Scientist: How does a small protein grip a site that mixes a strand's polar backbone with hydrophobic and aromatic side chains? The target is enterobactin synthase component D from Xanthomonas, and the design is a 63-residue minibinder.

Target sequence: MQIATGNAREPIWPKTAVGSISHTHRLAMSAVAPADRWRGIGIDLEHLADPDAQAALRARVVNASELALLQTLHDAGDATLDALLTLVFSAKESLFKASFAVVGRYFDFSAEQVTGVNVAAGCLQLRLCESLCPSLPADHLCPVGFGWVDPQTVVTYRVW

Starting binder: FFPNARKLTKSEKKEGEKMKKLFIKMIKESLPDIEEIEVLDFQAIEENSVPILLAKIELKKKN

Predicted structure:
């Protein structure tokens, strides 16, 4: 599992804003929103991994029920399975980054369940499998937005 | 980038220009090997009638 250590290198945002930054080798994306309306924001930028890296990531990131959902979307022609797995990984990273300042502790990918993906609308739904803090109880529904920066690079964001 | 993104309003473009220096500073602090930074695009997304500003930034390494 790749653990996000963003707090050690997290930029200092103006007090009026919540923000997040993510980067690959050649590209960065940043998101910012008003702090008086939002508790946190996470953005995550992921390049599609080679098949061996994807297989290892798949074992860590999704359970069998989630994989079955992604397989159904793939079979329907909505996206490739590699893209869907990368998307879910990125979405769970965005949720982690958006919530970490309030939650204050690490939680694993198994704390989050993907329950739906609308590829055309660029929205995916995560459900919490455990209570992370009083404002993020078990079964809370967490929409995550997503899009494509280029054919090999997905970006996700979560604001709450 | 995002299917639900829209163009920035005039006031959002003004806010984005203020944030450019901050974005550049933060990226250089996180990635000291980067020689040049170019902001390629800004977009806005509406969440509960509140805009979220997004920047796409190209990174160029030293070589």

Colleague: The binder's second strand pairs with the target's backbone between Arg26 and Val32, while its helix, first strand and N-terminal loop cover the surroundings. Every structure and outcome here comes from a computer prediction, with nothing measured in a lab. Each candidate is made from the current lead and compared with it.

Scientist: What does Phe2→Tyr do in the N-terminal loop?

Colleague: It is predicted to weaken binding. Phenylalanine rests against the target's Phe146, Gly147, Val155 and Tyr157. A hydroxyl may suit that largely nonpolar patch poorly, but the tyrosine cannot be placed reliably, so this is tentative.

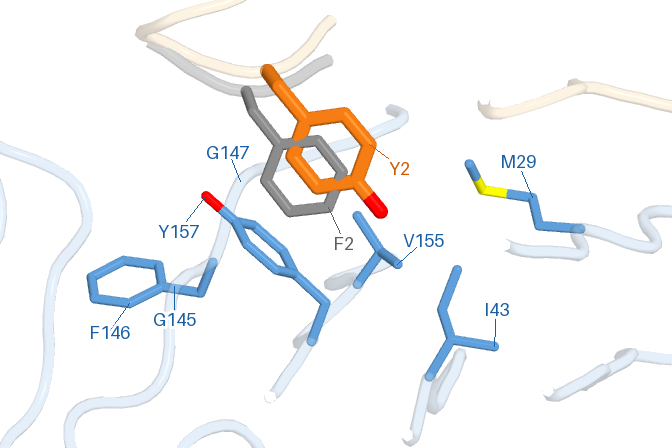
Phe2→Tyr near target Phe146, Val155 and Tyr157, with the old side chain gray, the new one orange and target residues blue. Each close-up shows one of several predicted models, with close polar atoms joined by dashes; only those that persist from model to model count as bonds in the text.

Scientist: And Met26→Tyr, in the helix?

Colleague: It is predicted to strengthen binding greatly, and becomes the current lead. Methionine touches target Pro11 and Trp13. Tyrosine meets Arg9, Glu10, Pro11 and Ile21 and hydrogen-bonds to the Arg9 backbone. A broad ring with a polar tip plausibly suits this mixed surface.

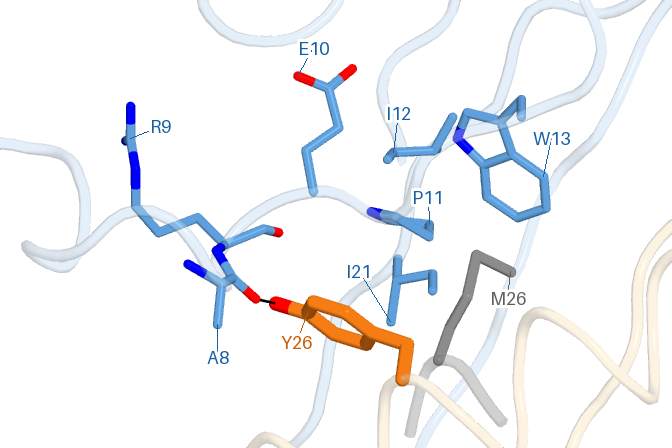
Met26→Tyr with target Arg9, Glu10, Pro11, Trp13 and Ile21.

Scientist: What about Glu47→Asp/Lys56→Arg/Leu59→Glu, in the strands?

Colleague: That is a far poorer predicted binder, and its pose shifts. Glu47 reaches target Trp38, Tyr157 and Val159, whereas the shorter aspartate finds no lasting partner. Position 59 loses its hold on target Arg26 through Ala28, and position 56 trades target Met29 for glancing contacts. The blame cannot be divided among the three.

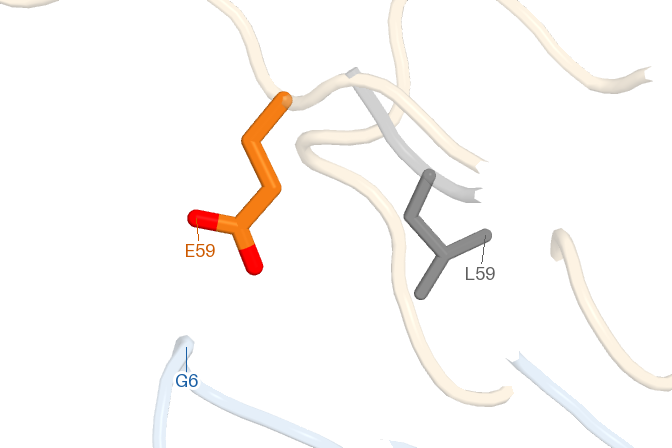
Leu59→Glu with target Gly6, the old binder overlaid on the new pose.

Scientist: How does Leu59→Ile fare?

Colleague: Predicted binding is about the same, so leucine stays. Isoleucine keeps the backbone hydrogen bond and contact with target Arg26 but gives up Leu27 and Ala28, suggesting that those two contacts are dispensable here.

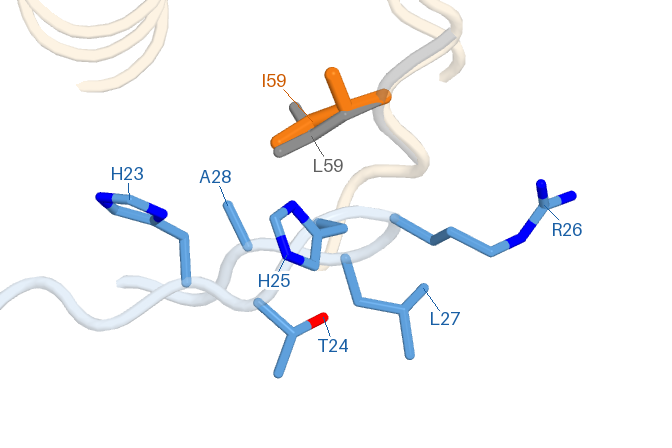
Leu59→Ile beside target Arg26, Leu27 and Ala28.

Scientist: And Leu40→Phe/Lys56→Gln/Glu58→Pro?

Colleague: Together they are predicted to impair binding. Position 40 loses a faint contact with target Leu27, Gln56 only grazes target Met29, and position 58 stays peripheral. Proline lacks a backbone NH and may disturb the second strand, though its effect isn't isolated.

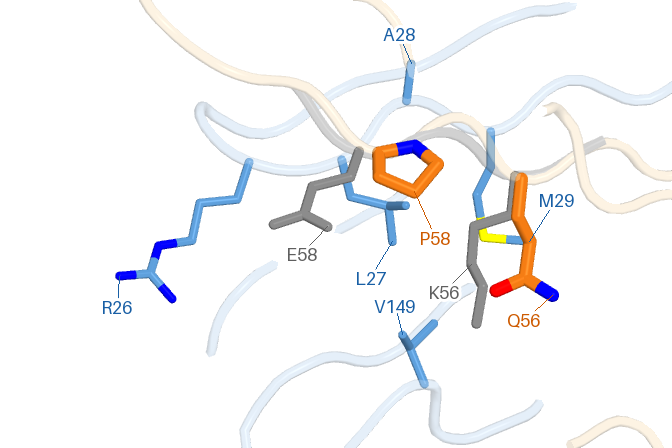
Lys56→Gln/Glu58→Pro with target Arg26, Leu27, Met29 and Val149.

Scientist: What happens with Phe2→Asn?

Colleague: It is predicted to weaken binding. Asparagine leaves the target patch around Phe146, and the binder's Phe1 loses its backbone bond to target Trp148. Taken with the tyrosine result, this suggests a preference for a wholly nonpolar ring.

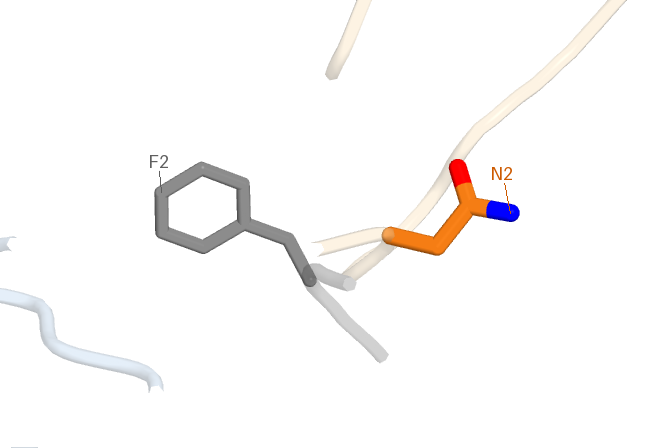
Phe2→Asn, the old binder overlaid on the new pose, with no target residue near enough to draw.

Scientist: What of Pro3→Tyr/Ile45→Asp/Leu59→Glu?

Colleague: The set is predicted to impair binding severely. Position 3 leaves target Gly122, position 45 leaves Tyr157, and position 59 leaves Arg26 through Ala28. The strand pairing slips too, with binder Leu53 and Ala55 now bonding to target Ser30 and Ala28. Putting charges at two hydrophobic contacts is a plausible cause.

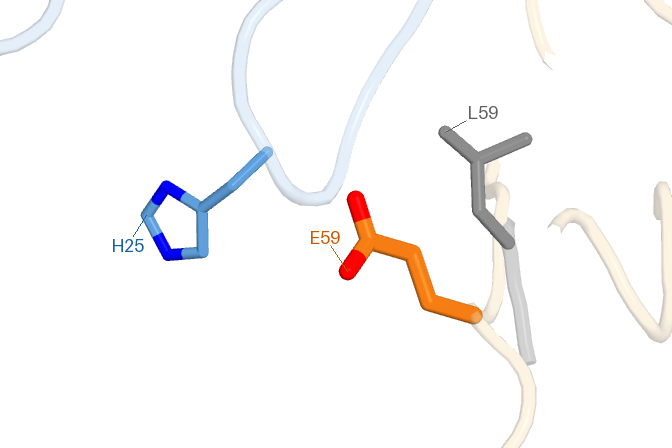
Leu59→Glu near target His25, the old binder overlaid on the new pose.

Scientist: And Leu53→Ile, in the second strand?

Colleague: It leaves predicted binding essentially unchanged and isn't kept. Both residues hold target Val32 through a backbone hydrogen bond, which this modest change of shape preserves.

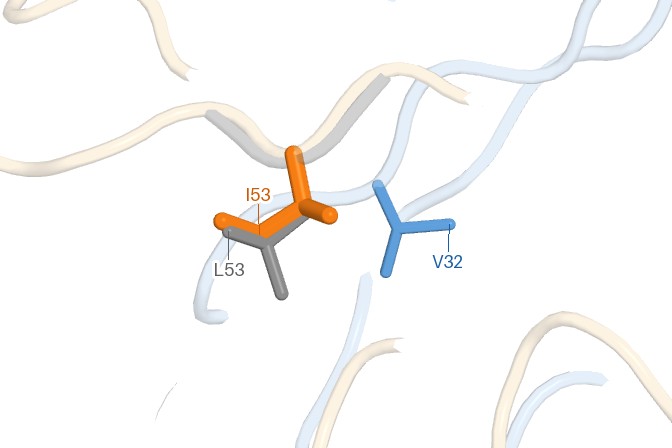
Leu53→Ile beside target Val32.

Scientist: How about Met19→Lys/Tyr26→Lys/Ile57→Leu?

Colleague: It is a much poorer predicted binder. Met19 covers target Trp13, Pro14 and Val32, while lysine merely brushes Val32. Lys26 bonds to the backbone of target Ile12 instead of Arg9, and Leu57 retains isoleucine's contacts with target Ala28. The two new helix charges seem the likelier culprits, but neither appears alone.

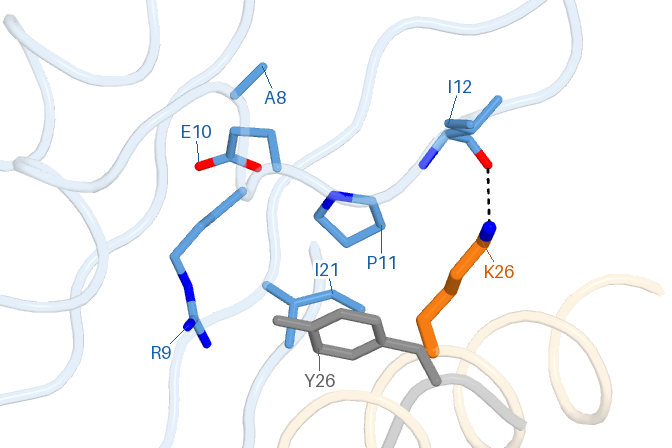
Tyr26→Lys with target Arg9, Pro11, Ile12 and Ile21.

Scientist: What does Lys56→Leu do?

Colleague: It is predicted to improve binding, and joins Tyr26 in the current lead. Lysine touches target Met29, whereas leucine nestles among Leu27, Met29 and Val149, a hydrophobic cluster that probably prefers an uncharged partner. The binder's Glu58 also gains a salt bridge to target Arg26.

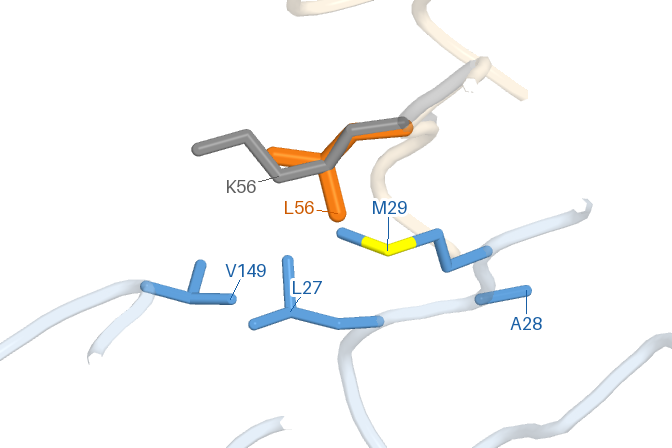
Lys56→Leu with target Leu27, Met29 and Val149.

Scientist: And Glu47→Asp/Pro51→Lys/Ile52→Val?

Colleague: That combination is predicted to weaken binding. Asp47 keeps the hydrogen bond to target Tyr157 but loses Trp38 and Val159. Val52 keeps target Ile41 and adds Ala31, but loses Tyr157 and Val159. Position 51 is marginal either way. The two shortened side chains may simply lack the reach.

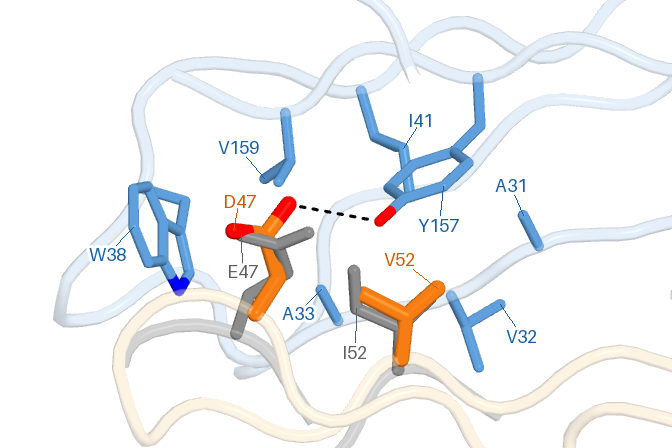
Glu47→Asp/Ile52→Val with target Trp38, Ile41, Tyr157 and Val159.

Scientist: How does Leu56→Tyr compare?

Colleague: It is a poorer predicted binder. Tyrosine meets the same target residues, Leu27, Met29 and Val149, while binder Phe1 loses its backbone bond to target Trp148. The larger ring may crowd this corner, although the contacts don't establish that.

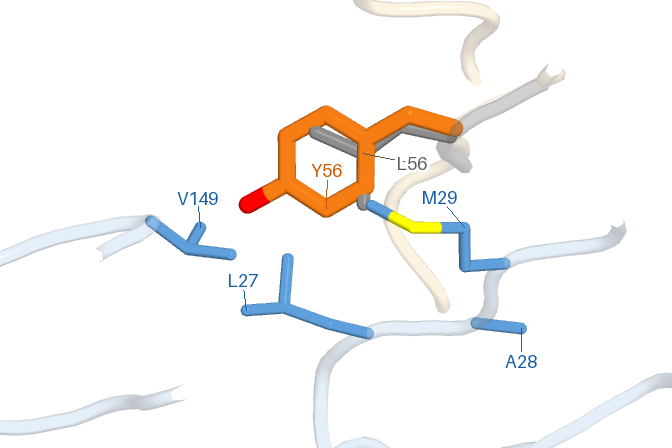
Leu56→Tyr with target Leu27, Met29 and Val149.

Scientist: What about Ile27→Met, in the helix?

Colleague: Predicted binding hardly moves, and isoleucine stays. Methionine keeps target Ala28 and adds His23, while binder Leu22 loses target Trp13, so the changes may cancel.

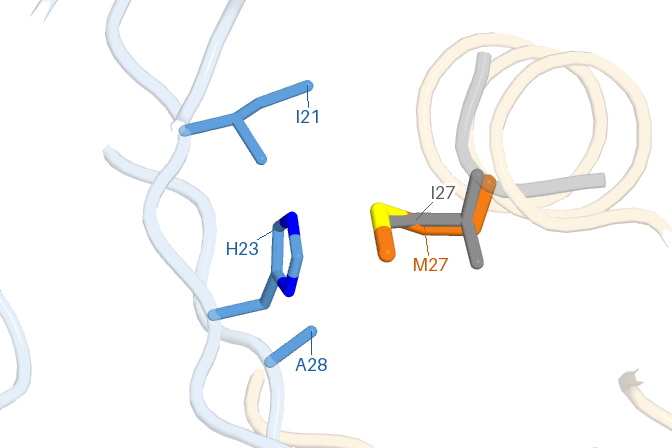
Ile27→Met near target Ile21, His23 and Ala28.

Scientist: And the charge reversal Glu58→Lys?

Colleague: It makes no real difference to predicted binding, so glutamate remains. The salt bridge to target Arg26 gives way to a passing contact. That pair apparently contributes little, perhaps because water competes for both charges.

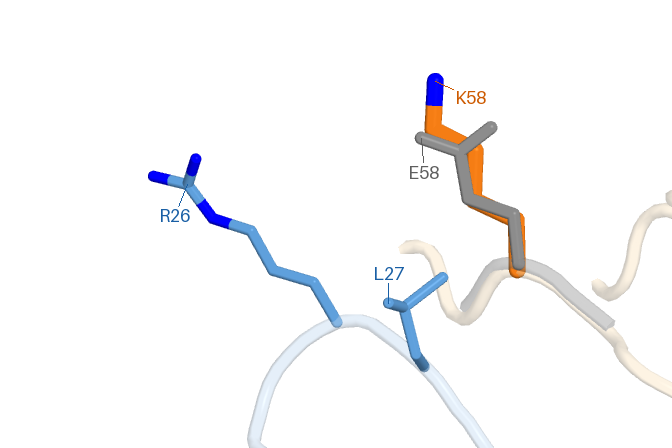
Glu58→Lys beside target Arg26 and Leu27.

Scientist: What comes of Ser30→Lys/Leu54→Gln/Lys61→Tyr?

Colleague: It is predicted to strengthen binding, and all three enter the current lead. In the C-terminal loop, where lysine has no stable partner, Tyr61 lies against target His25 and hydrogen-bonds to its backbone. Gln54 loosens leucine's contact with target Ala31, and helix position 30 remains at the fringe. Elsewhere, binder Asn4 gains a hydrogen bond to target Tyr157, and binder Phe1 trades its backbone bond with target Trp148 for packing. Tyr61 is an appealing explanation, but the credit belongs to the set.

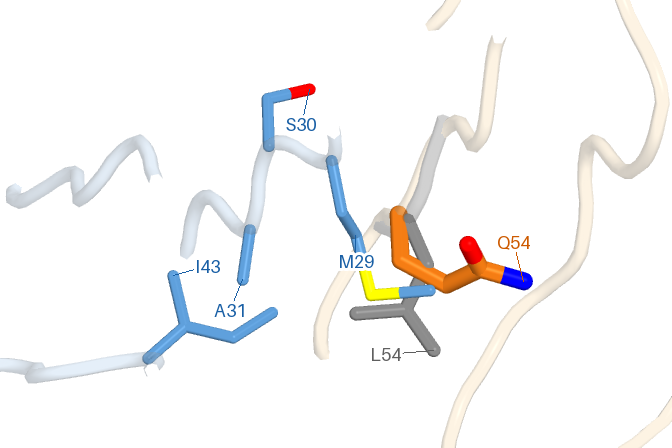
Leu54→Gln with target Met29, Ser30, Ala31 and Ile43.

Scientist: And Glu47→Ile/Leu53→Ala/Gln54→Trp?

Colleague: These are predicted to impair binding. Trp54 reaches much further than glutamine, touching target Met29, Ala31, Ile43, Val155 and Tyr157, and Ala53 keeps its backbone bond. But Ile47 retains only target Trp38, and target Tyr157 loses its hydrogen bonds to binder positions 4 and 47. The added hydrophobic contact may not repay those losses.

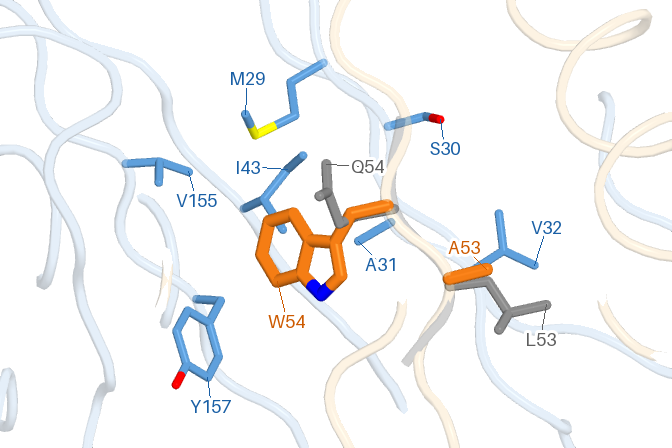
Leu53→Ala/Gln54→Trp with target Met29, Ala31, Val32, Val155 and Tyr157.

Scientist: What does Ile57→Tyr do in the second strand?

Colleague: It gives a poorer predicted binder. Tyrosine keeps the contacts with target Ala28, adds Met29 and hydrogen-bonds to Ser30. However, binder Met19 moves off target Trp13 and Pro14, so the ring may gain its contacts at the helix's expense.

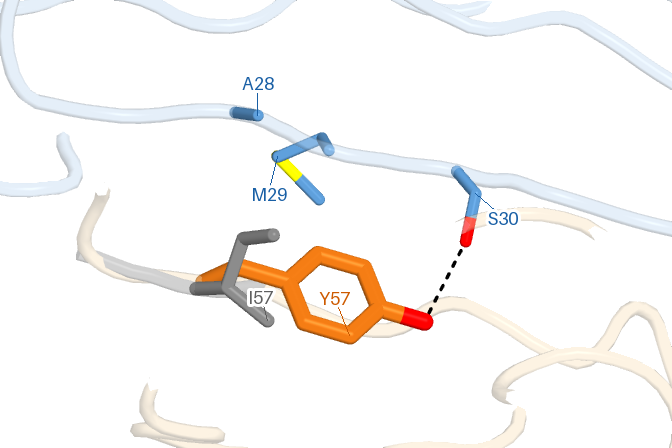
Ile57→Tyr with target Ala28, Met29 and Ser30.

Scientist: How about Phe23→Val, in the helix?

Colleague: It is predicted to weaken binding sharply. Phenylalanine spans target Ile21, Ala28, Met29 and Ser30, while valine reaches only Ile21 and Ser30. Binder Met19 also loses target Trp13. The ring probably fills the space that seats the helix, and added contacts at binder Tyr26 don't compensate.

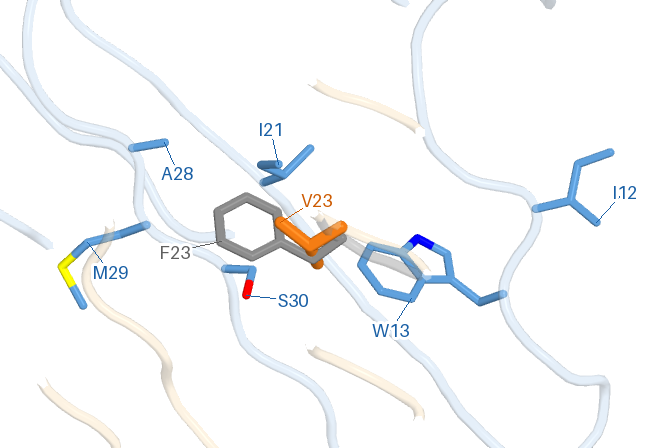
Phe23→Val with target Ile21, Ala28, Met29 and Ser30.

Scientist: And Leu53→Trp?

Colleague: It is a far poorer predicted binder. Tryptophan keeps the backbone bond to target Val32 and adds packing there, so the local contacts don't explain the result. Further away, binder Phe2 loses target Phe146 and Gly147, and binder Asn4 loses target Tyr157, hinting at a wider disturbance.

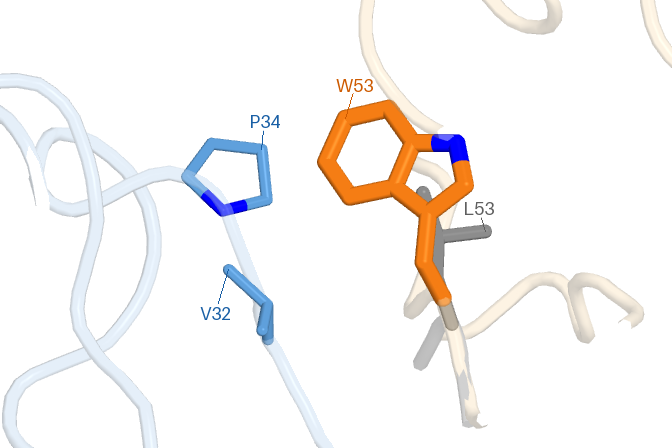
Leu53→Trp near target Val32 and Pro34.

Scientist: Which design comes out best overall?

Colleague: The one carrying Met26→Tyr/Ser30→Lys/Leu54→Gln/Lys56→Leu/Lys61→Tyr. It is a far better predicted binder than the start, and its interface is modelled with confidence.

Final binder: FFPNARKLTKSEKKEGEKMKKLFIKYIKEKLPDIEEIEVLDFQAIEENSVPILQALIELKYKN

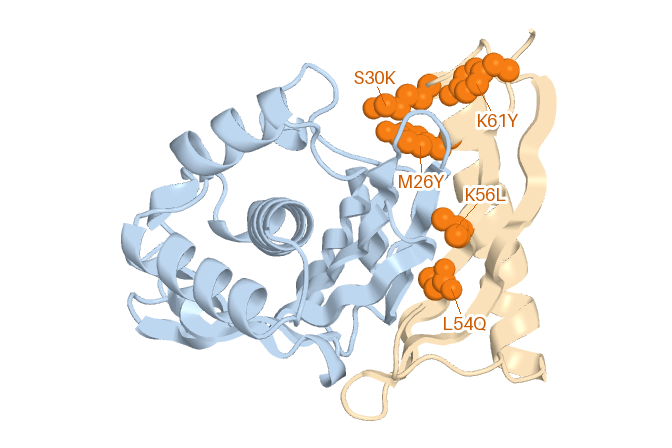
The final complex, with the target pale blue, the binder pale orange and side chains that differ from the start as orange spheres.

Scientist: So what does this target want from a binder?

Colleague: The predictions favor a paired strand, with binder positions 53, 55, 57 and 59 bonding to the backbone of target Val32, Ser30, Ala28 and Arg26. Medium aliphatic side chains suit 53, 57 and 59, and leucine at 56 suits the target's Leu27 and Met29.

Around that strand, they favor phenylalanine at binder positions 2 and 23 and tyrosine at 26, which ends up against target Ile12 and Ile21. With less certainty, since the mutations come in groups, they favor hydrophobic residues at 19, 45 and 52, glutamate at 47 reaching target Trp38 and Tyr157, and Tyr61 together with Lys30 and Gln54.

They disfavor added polarity at binder position 2, a small side chain at 23, and bulky aromatics at 53, 56 or 57, even where these add contacts. Charges at 19, 26, 45 or 59 and proline at 58 also look best avoided, though that evidence rests on combined mutations.